User: How does a nanobody grip a helical surface where greasy side chains lie among charged and polar ones? It has to cover the former without stranding the latter away from water. The target is a bacterial DUF86 domain-containing protein.

Target sequence: MKDYKIFLRHILTEAEVLERNSVNLRYDDFINNEILCRAFIRSLEIIGEAVKNIPDNIKEKYSDVEWKKLAGMRDKLIHHYFGIDYEMIWDAINRKIPQLKIQVERMIEKES

Starting nanobody: EVQLVESGGGLVQAGGSLRLSCVASGISIEFNLLAWYRQPPGNERDWVATILSSLQFYADSVKGRFTVSRDNAKNTLYLQMNSLEPEDTATYYCWDNVTQIWGQGTLVTVSS

Expert: Every structure and binding effect here is predicted, not measured. Numbering runs sequentially along each chain, and edits are always to the nanobody. Its CDR1 loop lies by target Val17, Arg20 and Asn21, with CDR3 alongside. CDR2 and framework Trp47 cover the target stretch from Ile35 to Ile46. Each design is compared with the parent, the best so far, initially this starting sequence.

User: Is Phe31 to Leu with Leu33 to Arg an improvement?

Expert: No, it is predicted to be a large step backward, with no reliable bound structure. In the parent, Phe31 covers target Glu16, Val17 and Arg20, and Leu33 touches target Leu36. Arginine may be a poor fit beside that greasy leucine, though the edits aren't separated.

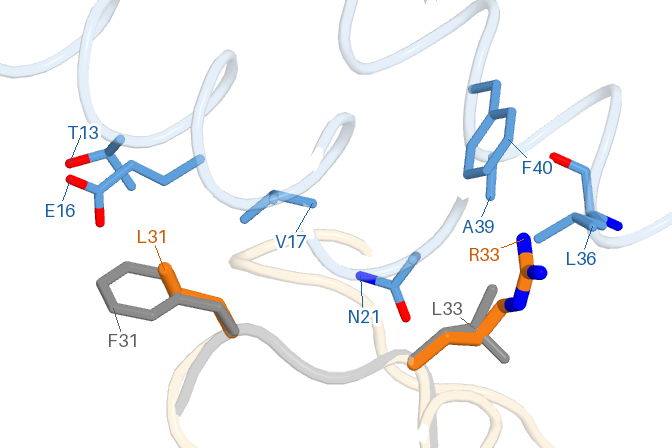
Leu33 to Arg and Phe31 to Leu, overlaid on the parent's pose near target Val17 and Leu36, with old side chains gray, new ones orange and target residues blue. The close-ups each come from a single predicted structure, whose polar contacts are dashed; the description keeps to bonds found in a majority of the models.

User: Are Leu33 to Ile, Phe57 to Tyr and Val98 to Ser likely to make it stickier?

Expert: No, likely far less sticky, and the complex can't be modelled with confidence. Serine removes greasy surface where Val98 meets target Arg20 and Asn21. Isoleucine branches closer to the backbone, and tyrosine adds a hydroxyl to the ring lying against target Arg38, Ala39 and Arg42. Any could be responsible.

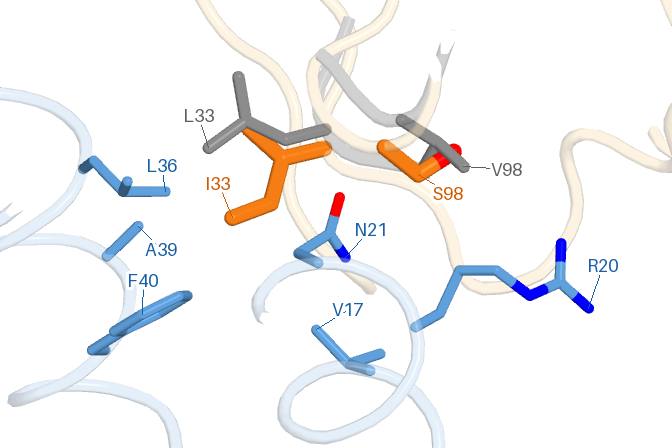
Leu33 to Ile and Val98 to Ser, with target Arg20, Asn21 and Leu36.

User: Does Phe31 to Leu with Phe57 to Pro bind tighter or looser?

Expert: Looser, by prediction. Leu31 keeps target Val17, Arg20 and the backbone hydrogen bond to Asn21, but lets go of Glu16. Pro57 only grazes target Arg38, and binder Leu55 trades target Ile46 for Ala39. Losing the broad ring at 57 looks like the bigger cost.

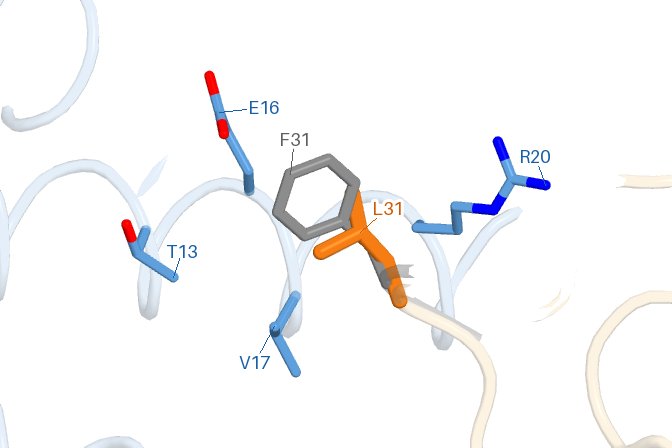
Phe31 to Leu, with target Glu16, Val17 and Arg20.

User: Do Asn32 to Trp, Leu52 to Phe and Val98 to Leu improve on the parent?

Expert: No, the prediction is a big step backward, without a credible docking. All add bulk: Asn32 and Val98 sit by target Arg20 and Asn21, and Leu52 against target Val17 and Ala39. Crowding is plausible, but I can't say where.

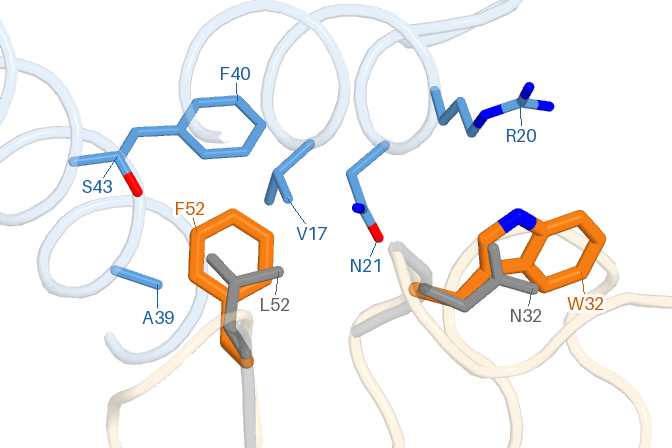
Leu52 to Phe and Asn32 to Trp, with target Val17, Arg20 and Ala39.

User: Would Phe57 to Val with Val98 to Ile be stickier?

Expert: No, likely less sticky. Val57, like proline, merely brushes target Arg38, again suggesting that this position needs a larger face. Ile98 keeps valine's partners, but neighbouring Asn97 loses its hydrogen bonds to target Asn21, so there may be costs in both loops.

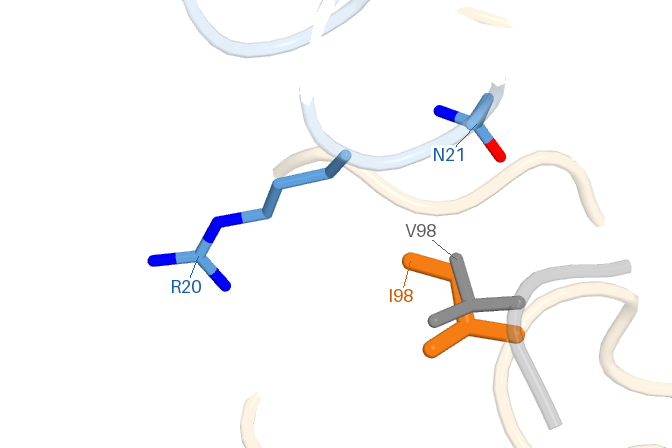
Val98 to Ile, with target Arg20 and Asn21.

User: Tighter or looser with Ser28 to Thr, Phe31 to Tyr and Thr99 to Ser?

Expert: Neither; predicted affinity about matches the parent's, so the parent stays. Tyr31 keeps phenylalanine's contacts and also reaches target Thr13, with no evident net benefit. Position 28 still only skims target Arg20, and 99 has no lasting contact either way.

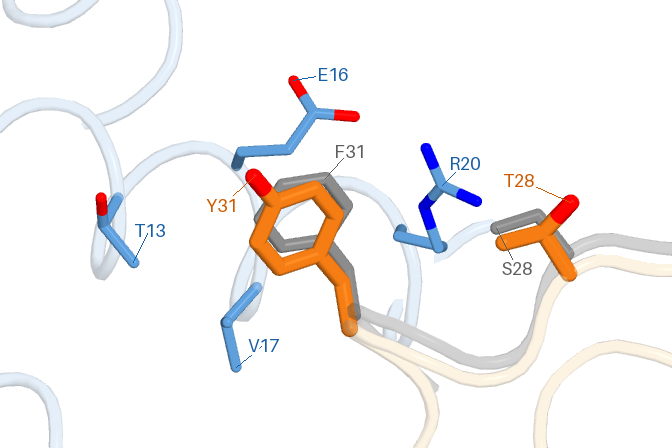
Phe31 to Tyr and Ser28 to Thr, with target Thr13, Glu16 and Arg20.

User: Are Leu33 to Trp, Leu52 to Tyr and Val98 to Ile an improvement?

Expert: No, a large predicted step backward, with no trustworthy pose. Leu33 and Leu52 meet neighbouring parts of the target, at Leu36 and Ala39, so enlarging both to rings may overfill that space. Ile98 adds bulk too.

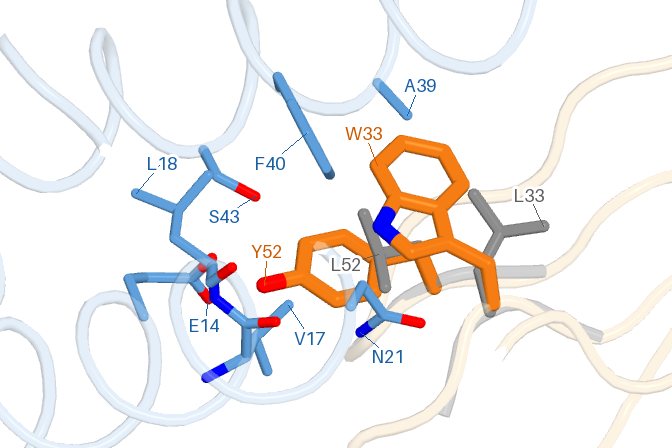
Leu33 to Trp and Leu52 to Tyr, overlaid on the parent's pose near target Val17, Ala39 and Phe40.

User: Is Leu33 to Arg with Leu52 to Met likely to be stickier?

Expert: No, likely much less sticky, and its placement is uncertain. Methionine keeps position 52 greasy beside target Val17 and Ala39, whereas arginine again brings charge toward target Leu36. Suspicion falls on Arg33, which both failed pairs share.

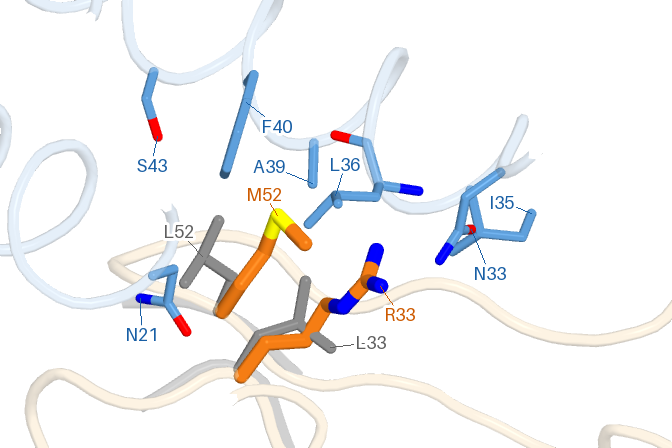
Leu33 to Arg and Leu52 to Met, overlaid on the parent's pose near target Leu36, Ala39 and Phe40.

User: Does Asn32 to Asp with Ser53 to Gly tighten or loosen binding?

Expert: Neither; computed affinity is about level, and the parent stays. Asp32 turns a glancing contact into a salt bridge with target Arg20, while Gly53 gives up serine's hydrogen bond to target Glu14. The changes may cancel, or both may matter little, since water competes for polar groups.

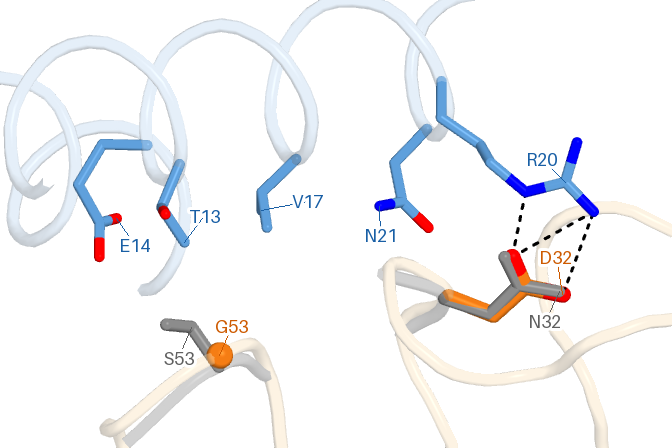
Asn32 to Asp and Ser53 to Gly, with target Glu14 and Arg20.

User: Do Phe31 to Asn, Thr50 to Arg and Phe57 to Tyr make an improvement?

Expert: No, this is predicted to be far worse, with no dependable complex. Asn31 replaces the ring over target Val17 with a small polar group, and Arg50 puts a long, charged chain where threonine touches target Ile35. Either could spoil a greasy contact, and Tyr57's share is unknown.

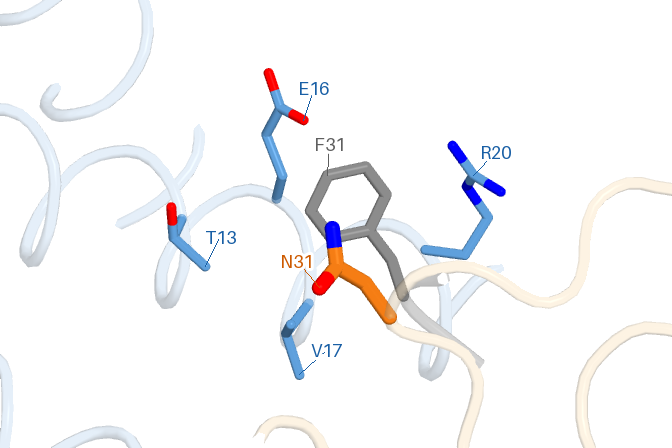
Phe31 to Asn, overlaid on the parent's pose near target Glu16, Val17 and Arg20.

User: Would Phe31 to Glu, Leu33 to Ser and Val98 to Asn make it stickier?

Expert: No, likely far less sticky; no convincing pose emerges. Each swaps a hydrophobic contact residue for a polar one, probably leaving target Val17 and Leu36 poorly covered. Glu31 might pair with target Arg20, but could also repel target Glu16.

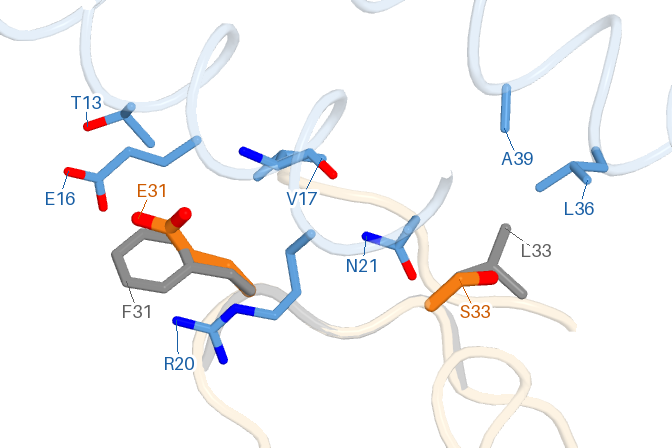
Phe31 to Glu and Leu33 to Ser, overlaid on the parent's pose near target Glu16, Arg20 and Leu36.

User: Tighter or looser with Asn32 to Trp, Leu55 to Asp and Phe57 to Tyr?

Expert: Much looser in the prediction, with the binding geometry unresolved. Leu55 lies against target Arg42 and Ile46, and aspartate might suit the arginine but hardly the isoleucine. Trp32 and Tyr57 both appear in earlier failures, so blame can't be assigned.

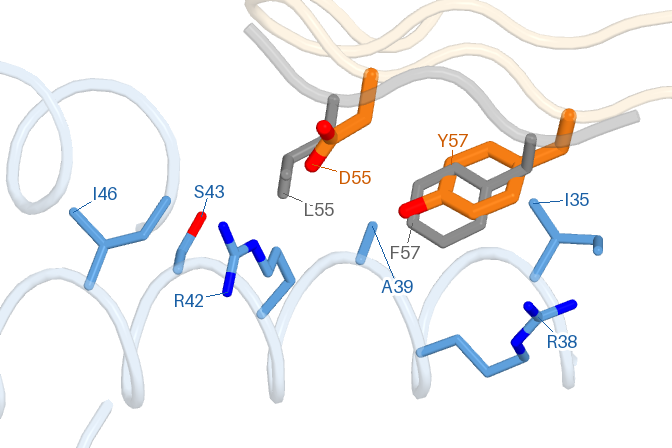
Phe57 to Tyr and Leu55 to Asp, with target Arg38, Arg42 and Ile46.

User: Are Phe31 to Leu, Leu33 to Tyr and Leu52 to Met an improvement?

Expert: Yes, a predicted improvement, and all three carry into the new parent. Tyr33 keeps the backbone hydrogen bond to target Asn21 and spreads beyond Leu36 onto Ile35 and Ala39. Flexible Met52 adds target Phe40 to Val17 and Ala39, while Leu31 gives up target Glu16. Elsewhere, binder Ser28 gains a backbone hydrogen bond to target Arg20, and binder Asn97 reaches target Leu36. Fuller coverage of the hydrophobic patch probably explains the gain, though no edit is isolated.

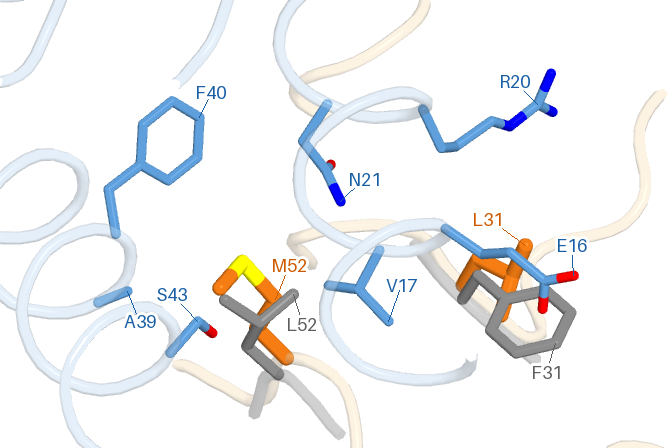
Phe31 to Leu and Leu52 to Met, with target Val17, Arg20, Ala39 and Phe40.

User: Is Leu31 to Phe with Asn97 to Asp likely to be stickier?

Expert: No, likely far less sticky, with no reliable pose. Phe31 is accommodated in the starting design, which points toward Asp97. Asn97 hydrogen-bonds to the backbone of target Asn21 and touches Leu36; aspartate loses the amide's ability to donate a hydrogen bond and brings charge beside that leucine.

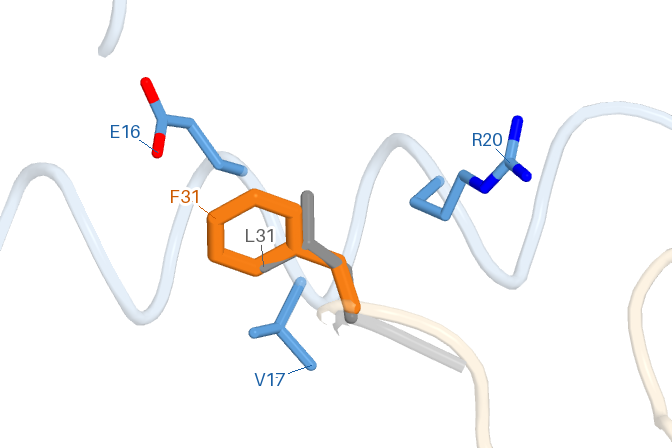
Leu31 to Phe, overlaid on the parent's pose near target Glu16, Val17 and Arg20.

User: Do Tyr33 to Leu, Ser53 to Ile and Val98 to Ala give a tighter or a looser binder?

Expert: Looser, as modelled. Leu33 retreats from target Ile35 and Ala39, and binder Met52 loses target Phe40. Ile53 retains target Val17 but cannot hydrogen-bond to Glu14, and Ala98 no longer reaches target Asn21. This fits a role for Tyr33, without proving it.

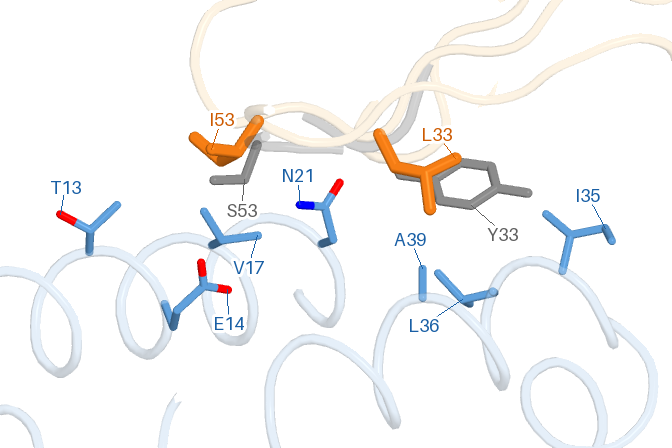
Tyr33 to Leu and Ser53 to Ile, with target Glu14, Val17, Ile35 and Ala39.

User: Do Leu31 to Phe, Asn32 to Asp and Ser53 to Ala improve on the parent?

Expert: Yes, a predicted improvement, so this becomes the parent. Phe31 has the same partners as leucine. Asp32 turns a hydrogen bond with target Arg20 into a salt bridge. Ala53 drops the bond to target Glu14 but stays against Val17, which suits a methyl group. Binder Phe57 also gains target Ile35. This comparison alone can't divide the credit.

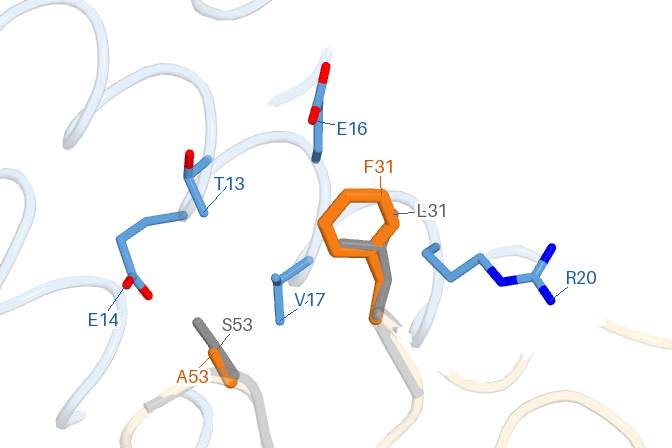
Leu31 to Phe and Ser53 to Ala, with target Glu14, Val17 and Arg20.

User: Would Tyr33 to Ile, Leu55 to Ile and Asn97 to Leu be stickier?

Expert: No, likely much less sticky. Ile33 touches target Asn21 and Phe40 but abandons Ile35, Leu36 and Ala39. Leu97 cannot make asparagine's hydrogen bonds to target Asn21, and binder Ser28 loses its bond to target Arg20. Ile55 keeps leucine's contacts, so the damage probably comes from 33, 97 or both.

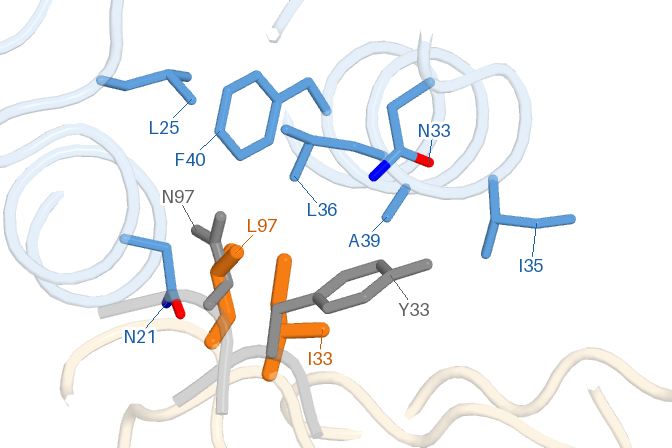
Tyr33 to Ile and Asn97 to Leu, with target Asn21, Ile35, Leu36 and Phe40.

User: Tighter or looser with Phe31 to Leu and Asp32 to Asn?

Expert: Tighter, by prediction, and both edits are kept. Leu31 retains target Arg20 and the backbone bond to Asn21 but leaves Val17, and Asn32 exchanges the salt bridge to target Arg20 for a hydrogen bond. Those contacts don't explain the gain. However, this design differs from the earlier Leu31, Tyr33, Met52 parent only by Ser53 to Ala, so the net advance over that parent belongs to Ala53.

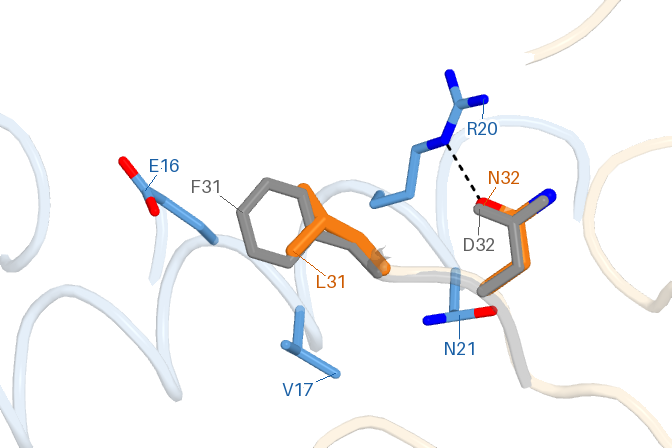
Phe31 to Leu and Asp32 to Asn, with target Val17, Arg20 and Asn21.

User: Which design is best overall?

Expert: That one, with a confidently modelled interface and far better predicted binding than the start. It carries Phe31 to Leu, Leu33 to Tyr, Leu52 to Met and Ser53 to Ala.

Final nanobody: EVQLVESGGGLVQAGGSLRLSCVASGISIELNYLAWYRQPPGNERDWVATIMASLQFYADSVKGRFTVSRDNAKNTLYLQMNSLEPEDTATYYCWDNVTQIWGQGTLVTVSS

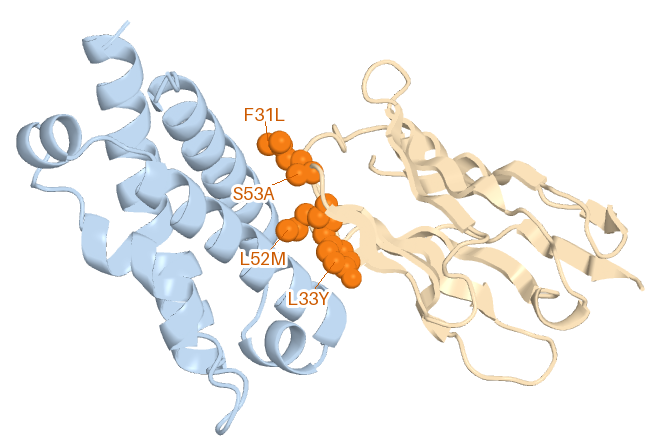
The whole final complex, with the target pale blue, the binder pale orange and side chains that differ from the start as orange spheres.

User: What does this target want from a binder?

Expert: The predictions favor a close-fitting hydrophobic centre. Binder Tyr33 covers target Ile35, Leu36 and Ala39, flexible Met52 reaches target Phe40, and small Ala53 sits against target Val17. Position 57 seems to need phenylalanine's broad face, flanked by Leu55 at target Arg42 and by Trp47 and Thr50 at target Ile35.

Around target Arg20 and Asn21, they favor hydrogen bonds from the CDR1 backbone and the neutral amides of binder Asn32 and Asn97, with Leu31 and Val98 nestled alongside. Position 31 also tolerates aromatic rings, and a salt bridge from 32 shows no clear advantage.

They disfavor charged or small polar residues at the greasy contacts, shrinking 57, replacing Asn97 and adding several bulky side chains together. Those warnings come from combined edits, so they are firmer as patterns than as verdicts on any single residue.